# Ranking minibinder variants against a Bacteroidota dehydratase

The target was a 3-hydroxymyristoyl/3-hydroxydecanoyl-(acyl carrier protein) dehydratase from Bacteroidota.

Target sequence: MTLISSQEAIGKLIPQQPPFVLVDKLITYETDCIIAGFDIPEQHVLVEESGFLSEAGVIEHFAQTIALHQGYDYALRNMRPPVGYIGSVKNFEIYELPRTGDQIHTRISILQRLFGVTAVRGEVKLGEKIIAIGEMRTVIAKETE

Starting binder: MLSPEEYLDLVVDEFKKKDDKEVLKAFRRQIKRVNKYSKKHGVSEETAAAQIIRLFQLAFIVEGDLKKLIKIGEEILS

Predicted starting complex, target first:
């Protein structure tokens, strides 16, 4: 059951803008967990000529799933989604690249959130098959207002 | 926590370690265009810069094809 599937609504929950958007569904949101989805379009800046989503695309989809969790939390407090950066990637393994027409889902478990740093572990699935796993830390950018 | 400028510095430092002057030049050129893009599309400079910074972080993480990533940066900024 999908909580949010409107591209407009999803776009308001992350700081990224077209053409650099790699999430289109929020399926599950909990304090320490999120499941998000992405239907890989025929054409995308990170889809290669072969039709496969690149390794960079898989990692960015994973990162944007984390961003979606943070943006949803900020939206509950009427705040715009924060800008964030990848701080580190650890033990990230991609077993298979998905391709155009595939529907992937990513589950992220939030292991720790402290001082603007979010540490997670997660998995990317195509159907029931795990195609990637990894750990990532993201850092919310300091506001410059 | 790091500011956008501090993240820019980290990206530059990583490419200096690889001694890849072509990539550094492309990155700096694209970062300079962020202000024009921000004004044209009504997004903050921070948001626009973050997308370019992320693209180059991804290039470093996956050791990807730099020419393709530079081309993607041009498309983002167009």
């Amino acid at each position: 059951m999908t909580l949010i599937s409107s591209q407009e609504a999803i776009g308001k929950l992350i700081p990224q803008q077209p053409p650099f958007v790699l999430v289109d569904k929020l399926i599950t949101y909990e304090t320490d967990c999120i499941i998000a989805g992405f239907d890989i379009p025929e054409q995308h800046v990170l889809v290669e000529e072969s039709g496969f989503l690149s390794e960079a695309g898989v990692i960015e989809h994973f990162a944007q799933t984390i961003a979606l969790h943070q943006g949803y939390d900020y939206a509950l407090r009427n705040m715009r989604p924060p800008v964030g950066y990848i701080g580190s990637v650890k033990n990230f393994e991609i077993y298979e690249l998905p391709r155009t027409g595939d529907q992937i889902h990513t589950r992220i478990s939030i292991l720790q959130r402290l001082f603007g740093v979010t540490a997670v572990r997660g998995e990317v699935k195509l159907g029931e098959k795990i195609i990637a796993i990894g750990e990532m830390r993201t850092v919310i950018a300091k506001e410059t207002e | 926590m790091l500011s956008p400028e501090e993240y820019l510095d980290l990206v530059v430092d990583e490419f200096k370690k690889k001694d890849d002057k072509e990539v550094l030049k492309a990155f700096r050129r694209q970062i300079k265009r962020v202000n024009k893009y921000s004004k044209k599309h009504g997004v903050s400079e921070e948001t626009a810069a973050a997308q370019i910074i992320r693209l180059f972080q991804l290039a470093f993480i996956v050791e990807g094809d730099l020419k393709k990533l530079i081309k993607i940066g041009e498309e983002i900024l167009s």

Every structure and binding effect described here was predicted by computer, and none was measured.

## 1. Tyr37 to Val, Leu58 to Asn

Binder Tyr37, on helix 2, only grazed target Pro18, while binder Leu58, on helix 3, rested against the target's helical Ala56, Ile59 and Glu60. With both mutations applied, predicted binding was greatly reduced, and the starting design remained the incumbent.

No reliable complex emerged. A polar amide plausibly suited leucine's largely nonpolar site poorly, though the two mutations could not be separated.

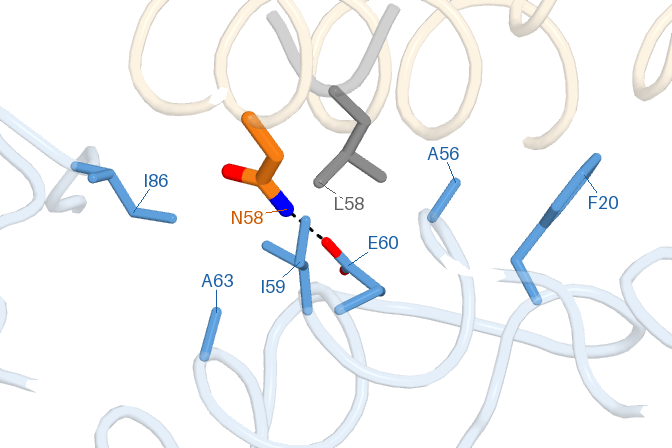
Leu58 to Asn, with the old side chain gray, the new one orange and target residues, including Ala56, Ile59 and Glu60, blue. The close-ups each come from a single predicted structure, whose polar contacts are dashed; only those that persist from model to model count as bonds in the text.

## 2. Leu58 to Arg, Val62 to Ile

This mutant changed binder Leu58 along with Val62, which sat one turn later against target Glu55 and Ala56. Following these mutations, modelled binding fell sharply.

The binder could not be placed with confidence. Arginine might have paired with target Glu60, but its length and charge may have been hard to accommodate, and isoleucine's extra bulk could also have interfered.

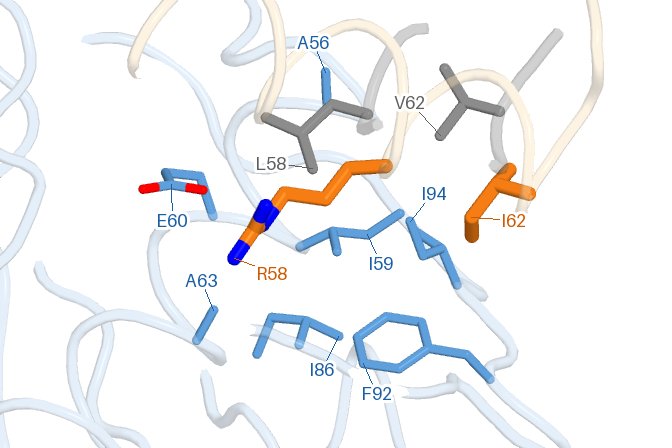
Leu58 to Arg and Val62 to Ile, with target Ala56, Ile59, Glu60 and Ala63.

## 3. Val23 to Ala, Ala50 to Ser

Binder Val23, on helix 2, had no lasting target contact, and Ala50, on helix 3, lay against target Tyr85. For this variant, binding was expected to be stronger than the incumbent's, and both mutations were carried forward.

In the binder, Ala23 stayed off the interface, Ser50 still met target Tyr85, and Pro4 gained contact with target Ala141. A small shift in seating was possible, but the contacts did not clearly explain the gain.

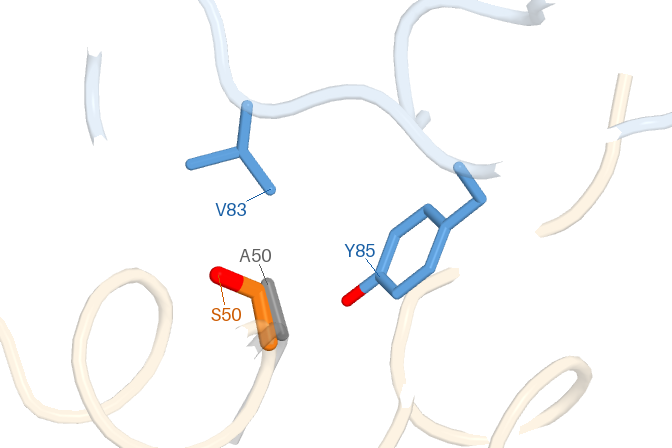
Ala50 to Ser, with target Val83 and Tyr85.

## 4. Glu46 to Asp, Leu69 to Tyr

In the incumbent, Glu46 on helix 3 just brushed target Ala141, and Leu69 on helix 4 had no regular partner. These mutations were predicted to leave the binder holding the target much more tightly, and this mutant became the incumbent.

Asp46 hydrogen-bonded to target Thr144 and Tyr69 reached target Ala56, while binder Leu58 and Ile61 lost touch with target Ala56 and Val89, respectively. The shorter acid may have suited the hydrogen bond, and the aromatic ring may have spanned a gap. Neither could be credited alone.

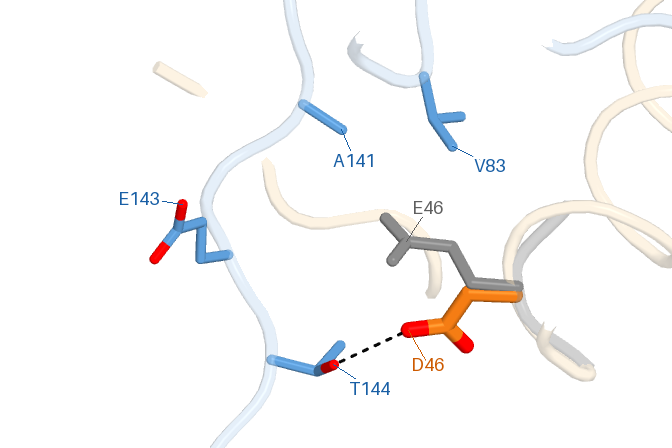
Glu46 to Asp, with target Val83, Ala141 and Thr144.

## 5. Tyr7 to Asp, Gln51 to Asp

Binder Tyr7, on helix 1, covered target Tyr85 and Val139. Binder Gln51, on helix 3, met target Gln16 and Phe20 and hydrogen-bonded to the backbone of target Gln17. In this variant, predicted recognition was far poorer than in the incumbent.

Asp7 kept only target Tyr85, and Asp51 only target Phe20. Aspartate is short and lacks glutamine's hydrogen-bond donor, so lost reach and bonding probably mattered.

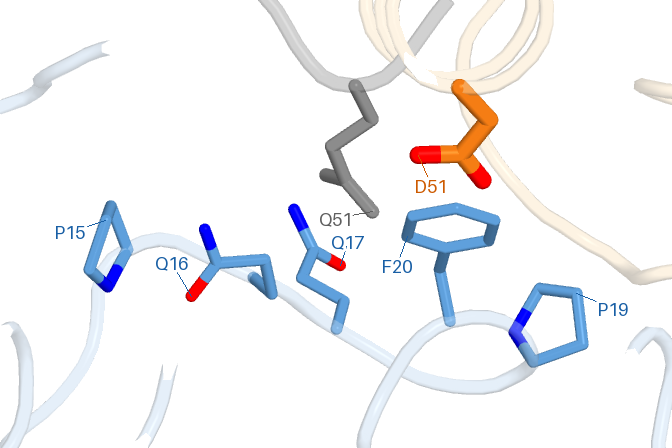
Gln51 to Asp, with target Gln16, Gln17 and Phe20.

## 6. His41 to Phe, Ile76 to Val

Binder His41, on helix 2, touched target Gln17 and Pro18, hydrogen-bonding to the latter's backbone. Binder Ile76, on helix 4, leaned on target Pro19 and Phe20. With both mutations applied, computed binding was strongly reduced.

Phe41 now met target Pro19, and Val76 met target Val45. A phenyl ring cannot supply histidine's hydrogen bond, which may have loosened the hold on this target loop.

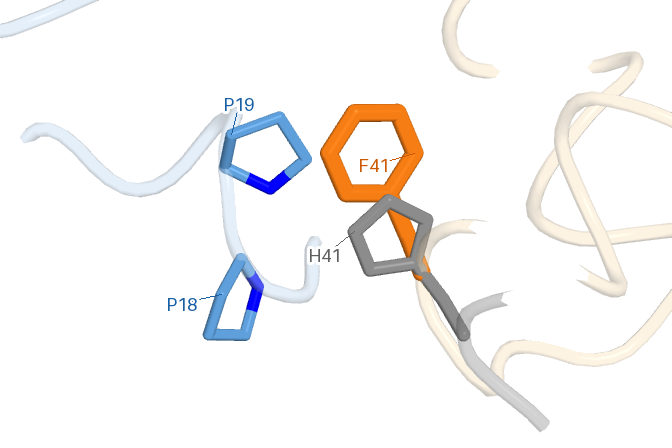
His41 to Phe, with target Pro18 and Pro19 and the old binder superimposed on the new pose.

## 7. Arg54 to Leu, Tyr69 to Gln

Binder Arg54, on helix 3, formed a salt bridge with target Glu60, hydrogen-bonded to the target's Gly84 backbone, and lay along its Phe20 and Ile86. Binder Tyr69 touched target Ala56. Following these mutations, predicted binding dropped steeply.

There was no dependable pose to inspect. Removing both arginine's polar network and tyrosine's ring may have cost too much, but their shares were unclear.

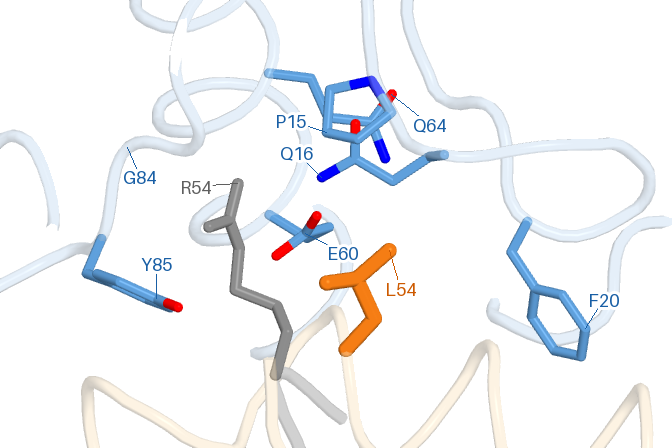
Arg54 to Leu, with target Phe20, Glu60 and Gly84.

## 8. Gln57 to Tyr, Val62 to His

On binder helix 3, Gln57 hydrogen-bonded to the strand backbone at target Ile86, and Val62 abutted target Glu55 and Ala56. For this variant, binding was expected to be much weaker than the incumbent's.

Tyr57 touched target Ile86 without the bond, while His62 hydrogen-bonded to target Glu55 and met target Ile59. Binder Tyr37 and His41 both left target Gln17, suggesting that the bulkier rings shifted the binder.

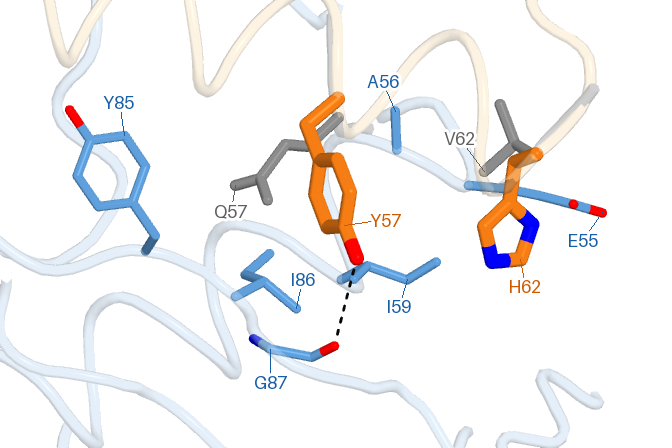
Gln57 to Tyr and Val62 to His, with target Glu55, Ala56, Ile59 and Ile86.

## 9. Tyr69 to Ile, Glu75 to Val

On binder helix 4, Tyr69 met target Ala56 and Glu75 met target Val45. By the prediction, these mutations left the binder holding the target less tightly.

Val75 preserved its contact, but Ile69 had no persistent partner, and binder Tyr37 lost its backbone hydrogen bonds to target Gln17 and Pro18. Like the original leucine, isoleucine seemed too short to replace the ring.

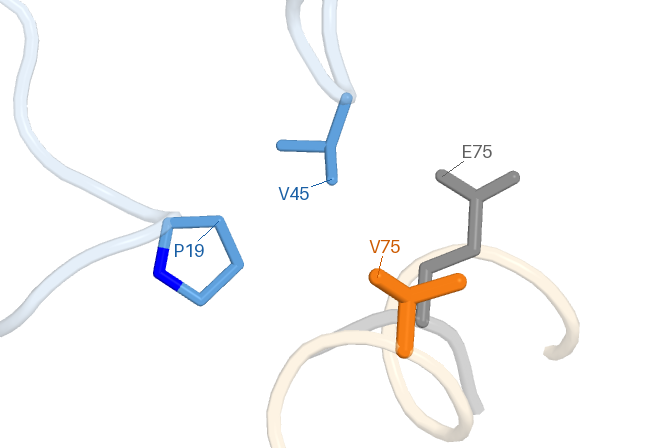
Glu75 to Val, with target Pro19 and Val45.

## 10. Ser3 to Glu, Arg54 to Ile

Binder Ser3, in the N-terminal loop, skimmed target Lys142, while Arg54 bridged target Glu60 and Gly84. In this variant, modelled recognition was about equal to that of the incumbent, which was retained.

Glu3 remained marginal. Ile54 kept only target Phe20, but binder Leu55 and Leu58 settled against target Phe20 and Ile86, respectively. The salt bridge therefore looked dispensable here, perhaps because nonpolar packing compensated.

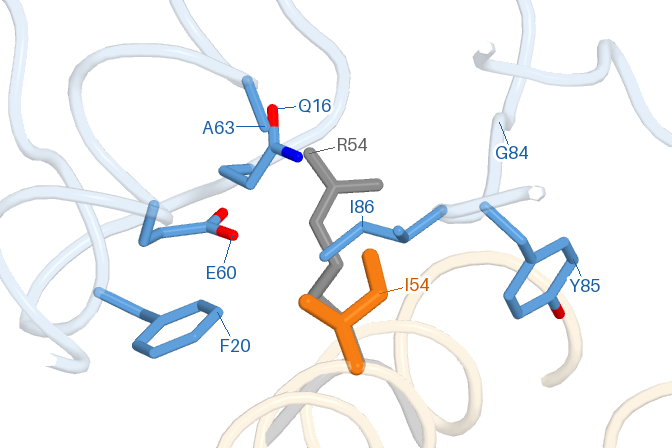
Arg54 to Ile, with target Phe20, Glu60 and Ile86.

## 11. Leu55 to Pro, Ile72 to Tyr

Binder Leu55, within helix 3, lightly touched target Phe20 and Leu46. Binder Ile72, on helix 4, nestled against target Val45 and Leu46. With these mutations applied, predicted binding was severely reduced.

Pro55 met target Phe20 and Tyr72 kept isoleucine's partners, but binder Tyr37 and His41 lost target Gln17. Proline lacks the backbone NH that a helix needs, making distortion a likely cause, although tyrosine was not tested alone.

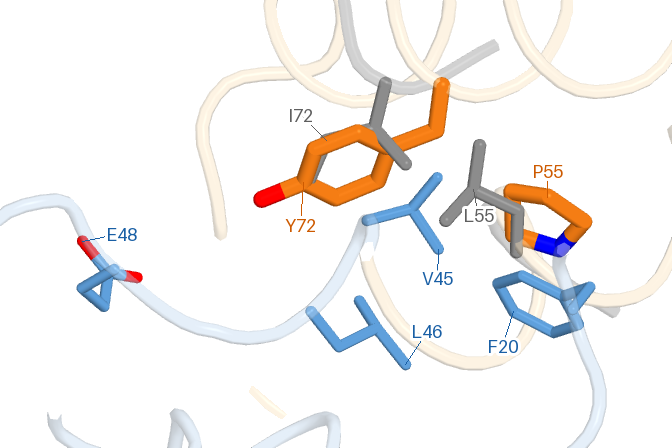
Leu55 to Pro and Ile72 to Tyr, with target Phe20, Val45 and Leu46.

## 12. Leu2 to Phe, His41 to Arg

Near the binder's N-terminus, Leu2 grazed target Ala141 and Lys142, while binder His41 engaged target Gln17 and Pro18. Following these mutations, computed binding was essentially unaltered, and the incumbent stayed.

Phe2 remained peripheral, and Arg41 preserved the hydrogen bond to the target's Pro18 backbone. That could explain why arginine was tolerated where the phenylalanine mutant fared badly. Binder Tyr37 lost its loop contacts at no evident cost.

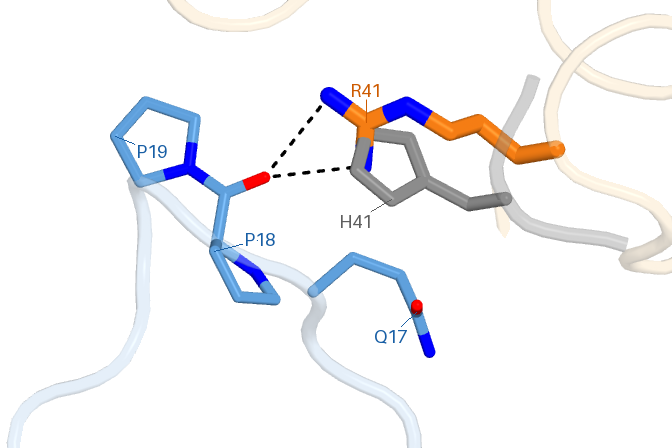
His41 to Arg, with target Gln17, Pro18 and Pro19.

## 13. Pro4 to Val, Ile53 to Leu

Binder Pro4, on helix 1, sat against target Ala141, and Ile53, on helix 3, against target Tyr85. For this variant, binding was expected to be on par with the incumbent's, and neither mutation was kept.

Val4 made only glancing contacts, and binder Leu53 and Ser50 both came away from target Tyr85. Binder Leu2 moved against that tyrosine and bonded to it through its own backbone, possibly offsetting the losses.

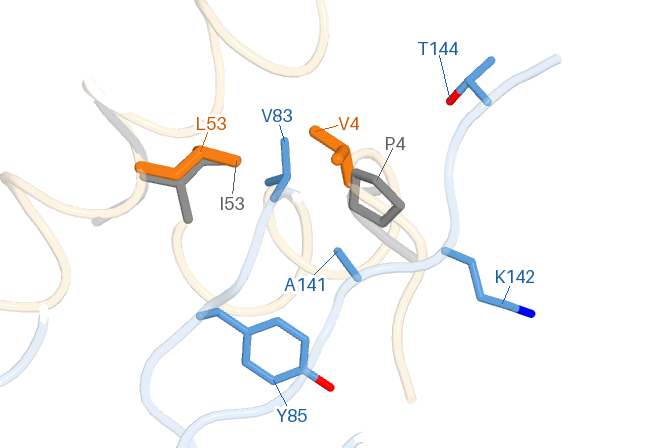
Pro4 to Val and Ile53 to Leu, with target Val83, Tyr85 and Ala141.

## 14. Asp20 to Gln, Ser50 to Met

Binder Asp20 lay in a loop without stable target contact, and Ser50 adjoined target Tyr85. These mutations were predicted to leave the binder holding on about as tightly, so the incumbent stood.

Gln20 stayed unengaged, while Met50 spread across target Pro15, Gln16, Val83 and Tyr85. Binder Tyr37 again lost its loop contacts. There seemed to be room for a longer side chain, but filling it brought no net benefit.

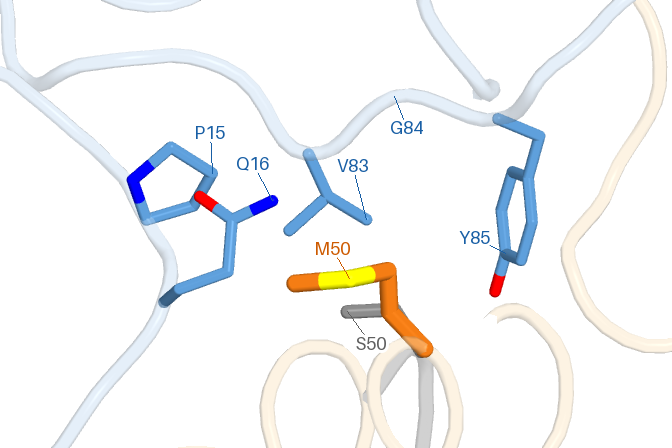
Ser50 to Met, with target Pro15, Gln16, Val83 and Tyr85.

## 15. Met1 to Leu, Ile76 to Val

Binder Met1 lay along target Ile140, Ala141 and Lys142, and Ile76 against target Pro19 and Phe20. In this variant, predicted recognition roughly matched the incumbent's, and nothing was carried forward.

Leu1 met target Gly116 and Lys142, and Val76 met target Pro19 and Val45. Both sites seemed able to trade partners. Valine's tolerance here pointed toward Phe41 as the main liability in mutant 6.

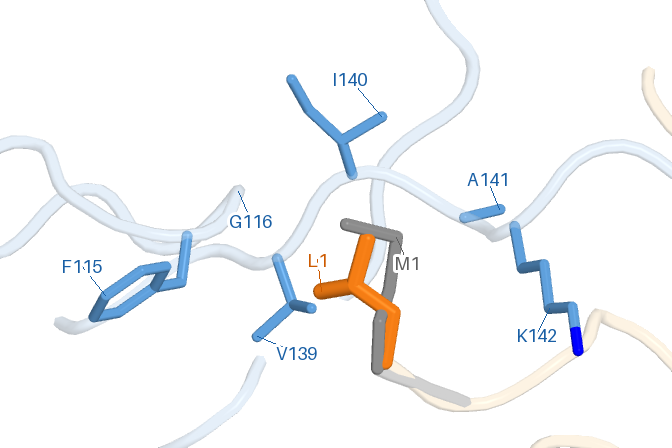
Met1 to Leu, with target Gly116, Ile140, Ala141 and Lys142.

## 16. Thr47 to Phe, Gln51 to Asn

On binder helix 3, Thr47 touched target Pro15, and Gln51 reached the backbone of target Gln17. With both mutations applied, modelled binding was greatly reduced.

Phe47 met target Gln17, while Asn51 kept only target Phe20. Asparagine retains the amide but is one methylene shorter, apparently too short for the backbone hydrogen bond. The new ring may also have crowded the loop.

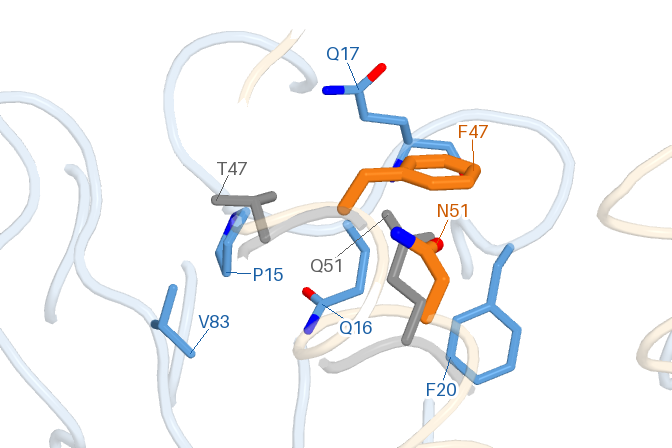
Thr47 to Phe and Gln51 to Asn, with target Pro15, Gln16, Gln17 and Phe20.

## 17. Gln51 to Leu, Gln57 to Tyr

These binder glutamines hydrogen-bonded to the target backbone at Gln17 and Ile86, respectively. Following their replacement, predicted binding was far weaker.

Leu51 touched only target Phe20, whereas Tyr57 did bond to the target's Ile86 backbone this time. Every replacement for binder Gln51 had thus lost the same bond and fared badly, which suggested that it mattered, though each came with a second mutation.

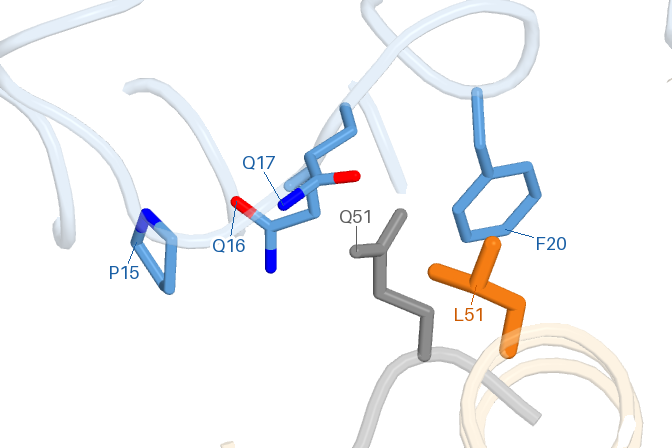
Gln51 to Leu, with target Gln16, Gln17 and Phe20.

## 18. Arg54 to Met, Tyr69 to Gln

Binder Arg54 engaged target Phe20, Glu60, Gly84 and Ile86, and binder Tyr69 rested on target Ala56. In the prediction, these mutations left the binder holding the target far less tightly.

No trustworthy pose resulted. Since Ile54 had been tolerated with Tyr69 present, the Gln69 shared with mutant 7 was a plausible culprit, alone or combined with the loss of arginine.

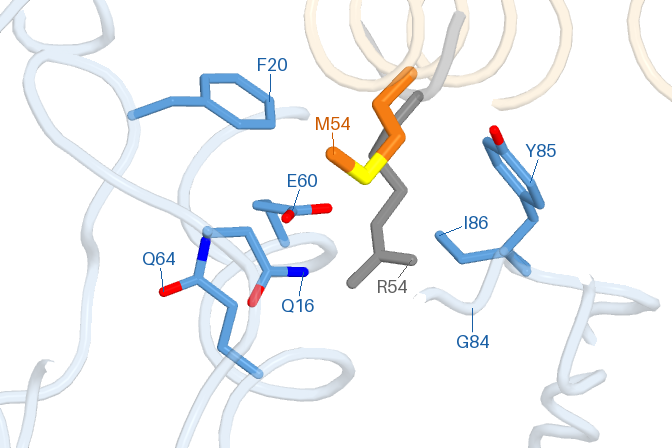
Arg54 to Met, with target Phe20, Glu60, Gly84 and Ile86.

## 19. Gly42 to Gln, Ile61 to Leu

Binder Gly42, in a loop, brushed target Arg80, and Ile61, on helix 3, met target Ile86. In this variant, computed recognition was about equal to that of the incumbent, which kept its place.

Gln42 found no lasting partner, while Leu61 touched target Ile86 and Val89. This nonpolar strand surface appeared to accept either isomer.

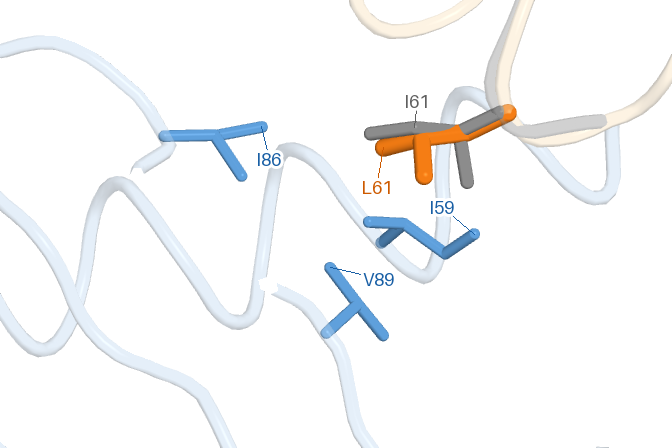
Ile61 to Leu, with target Ile59, Ile86 and Val89.

## The best design and what the target wants

Mutant 4 was the overall best, with a confidently modelled interface and far better predicted binding than the start. It carried Val23 to Ala, Glu46 to Asp, Ala50 to Ser and Leu69 to Tyr.

Final binder: MLSPEEYLDLVVDEFKKKDDKEALKAFRRQIKRVNKYSKKHGVSEDTAASQIIRLFQLAFIVEGDLKKYIKIGEEILS

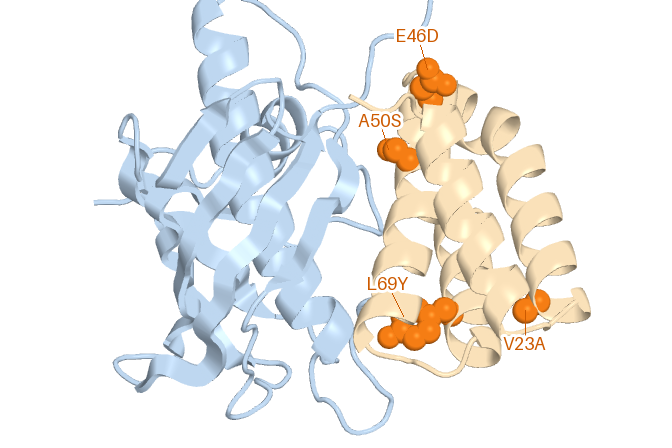
The final complex, with the target pale blue, the binder pale orange and side chains that differ from the start as orange spheres.

The predictions favored an intact binder helix 3 combining nonpolar packing with hydrogen bonds to the target backbone. That meant Gln51 for the loop at target Gln17, Gln57 for the strand at target Ile86, and aliphatic Leu58 and Val62 against the target's Glu55 to Glu60 stretch. Binder Arg54 paired with target Glu60, although isoleucine served about as well in one mutant.

Around that core, they favored binder Asp46 toward target Thr144 together with Tyr69 toward target Ala56, and a donor such as histidine or arginine at binder position 41 for the target's Pro18 backbone. The best design also kept Tyr7 over target Tyr85 and Val139, and Ile72 against target Val45 and Leu46. Binder positions 1 to 4, 42, 50, 53, 61 and 76 tolerated the changes tried.

Because mutations came in pairs, individual preferences remained inferences. With that limit, the predictions argued against shortening binder Gln51 or removing its amide, placing polar residues at 58, introducing proline into helix 3, adding rings at 47, 57 or 62, losing the donor at 41, and giving up the tyrosine at 69.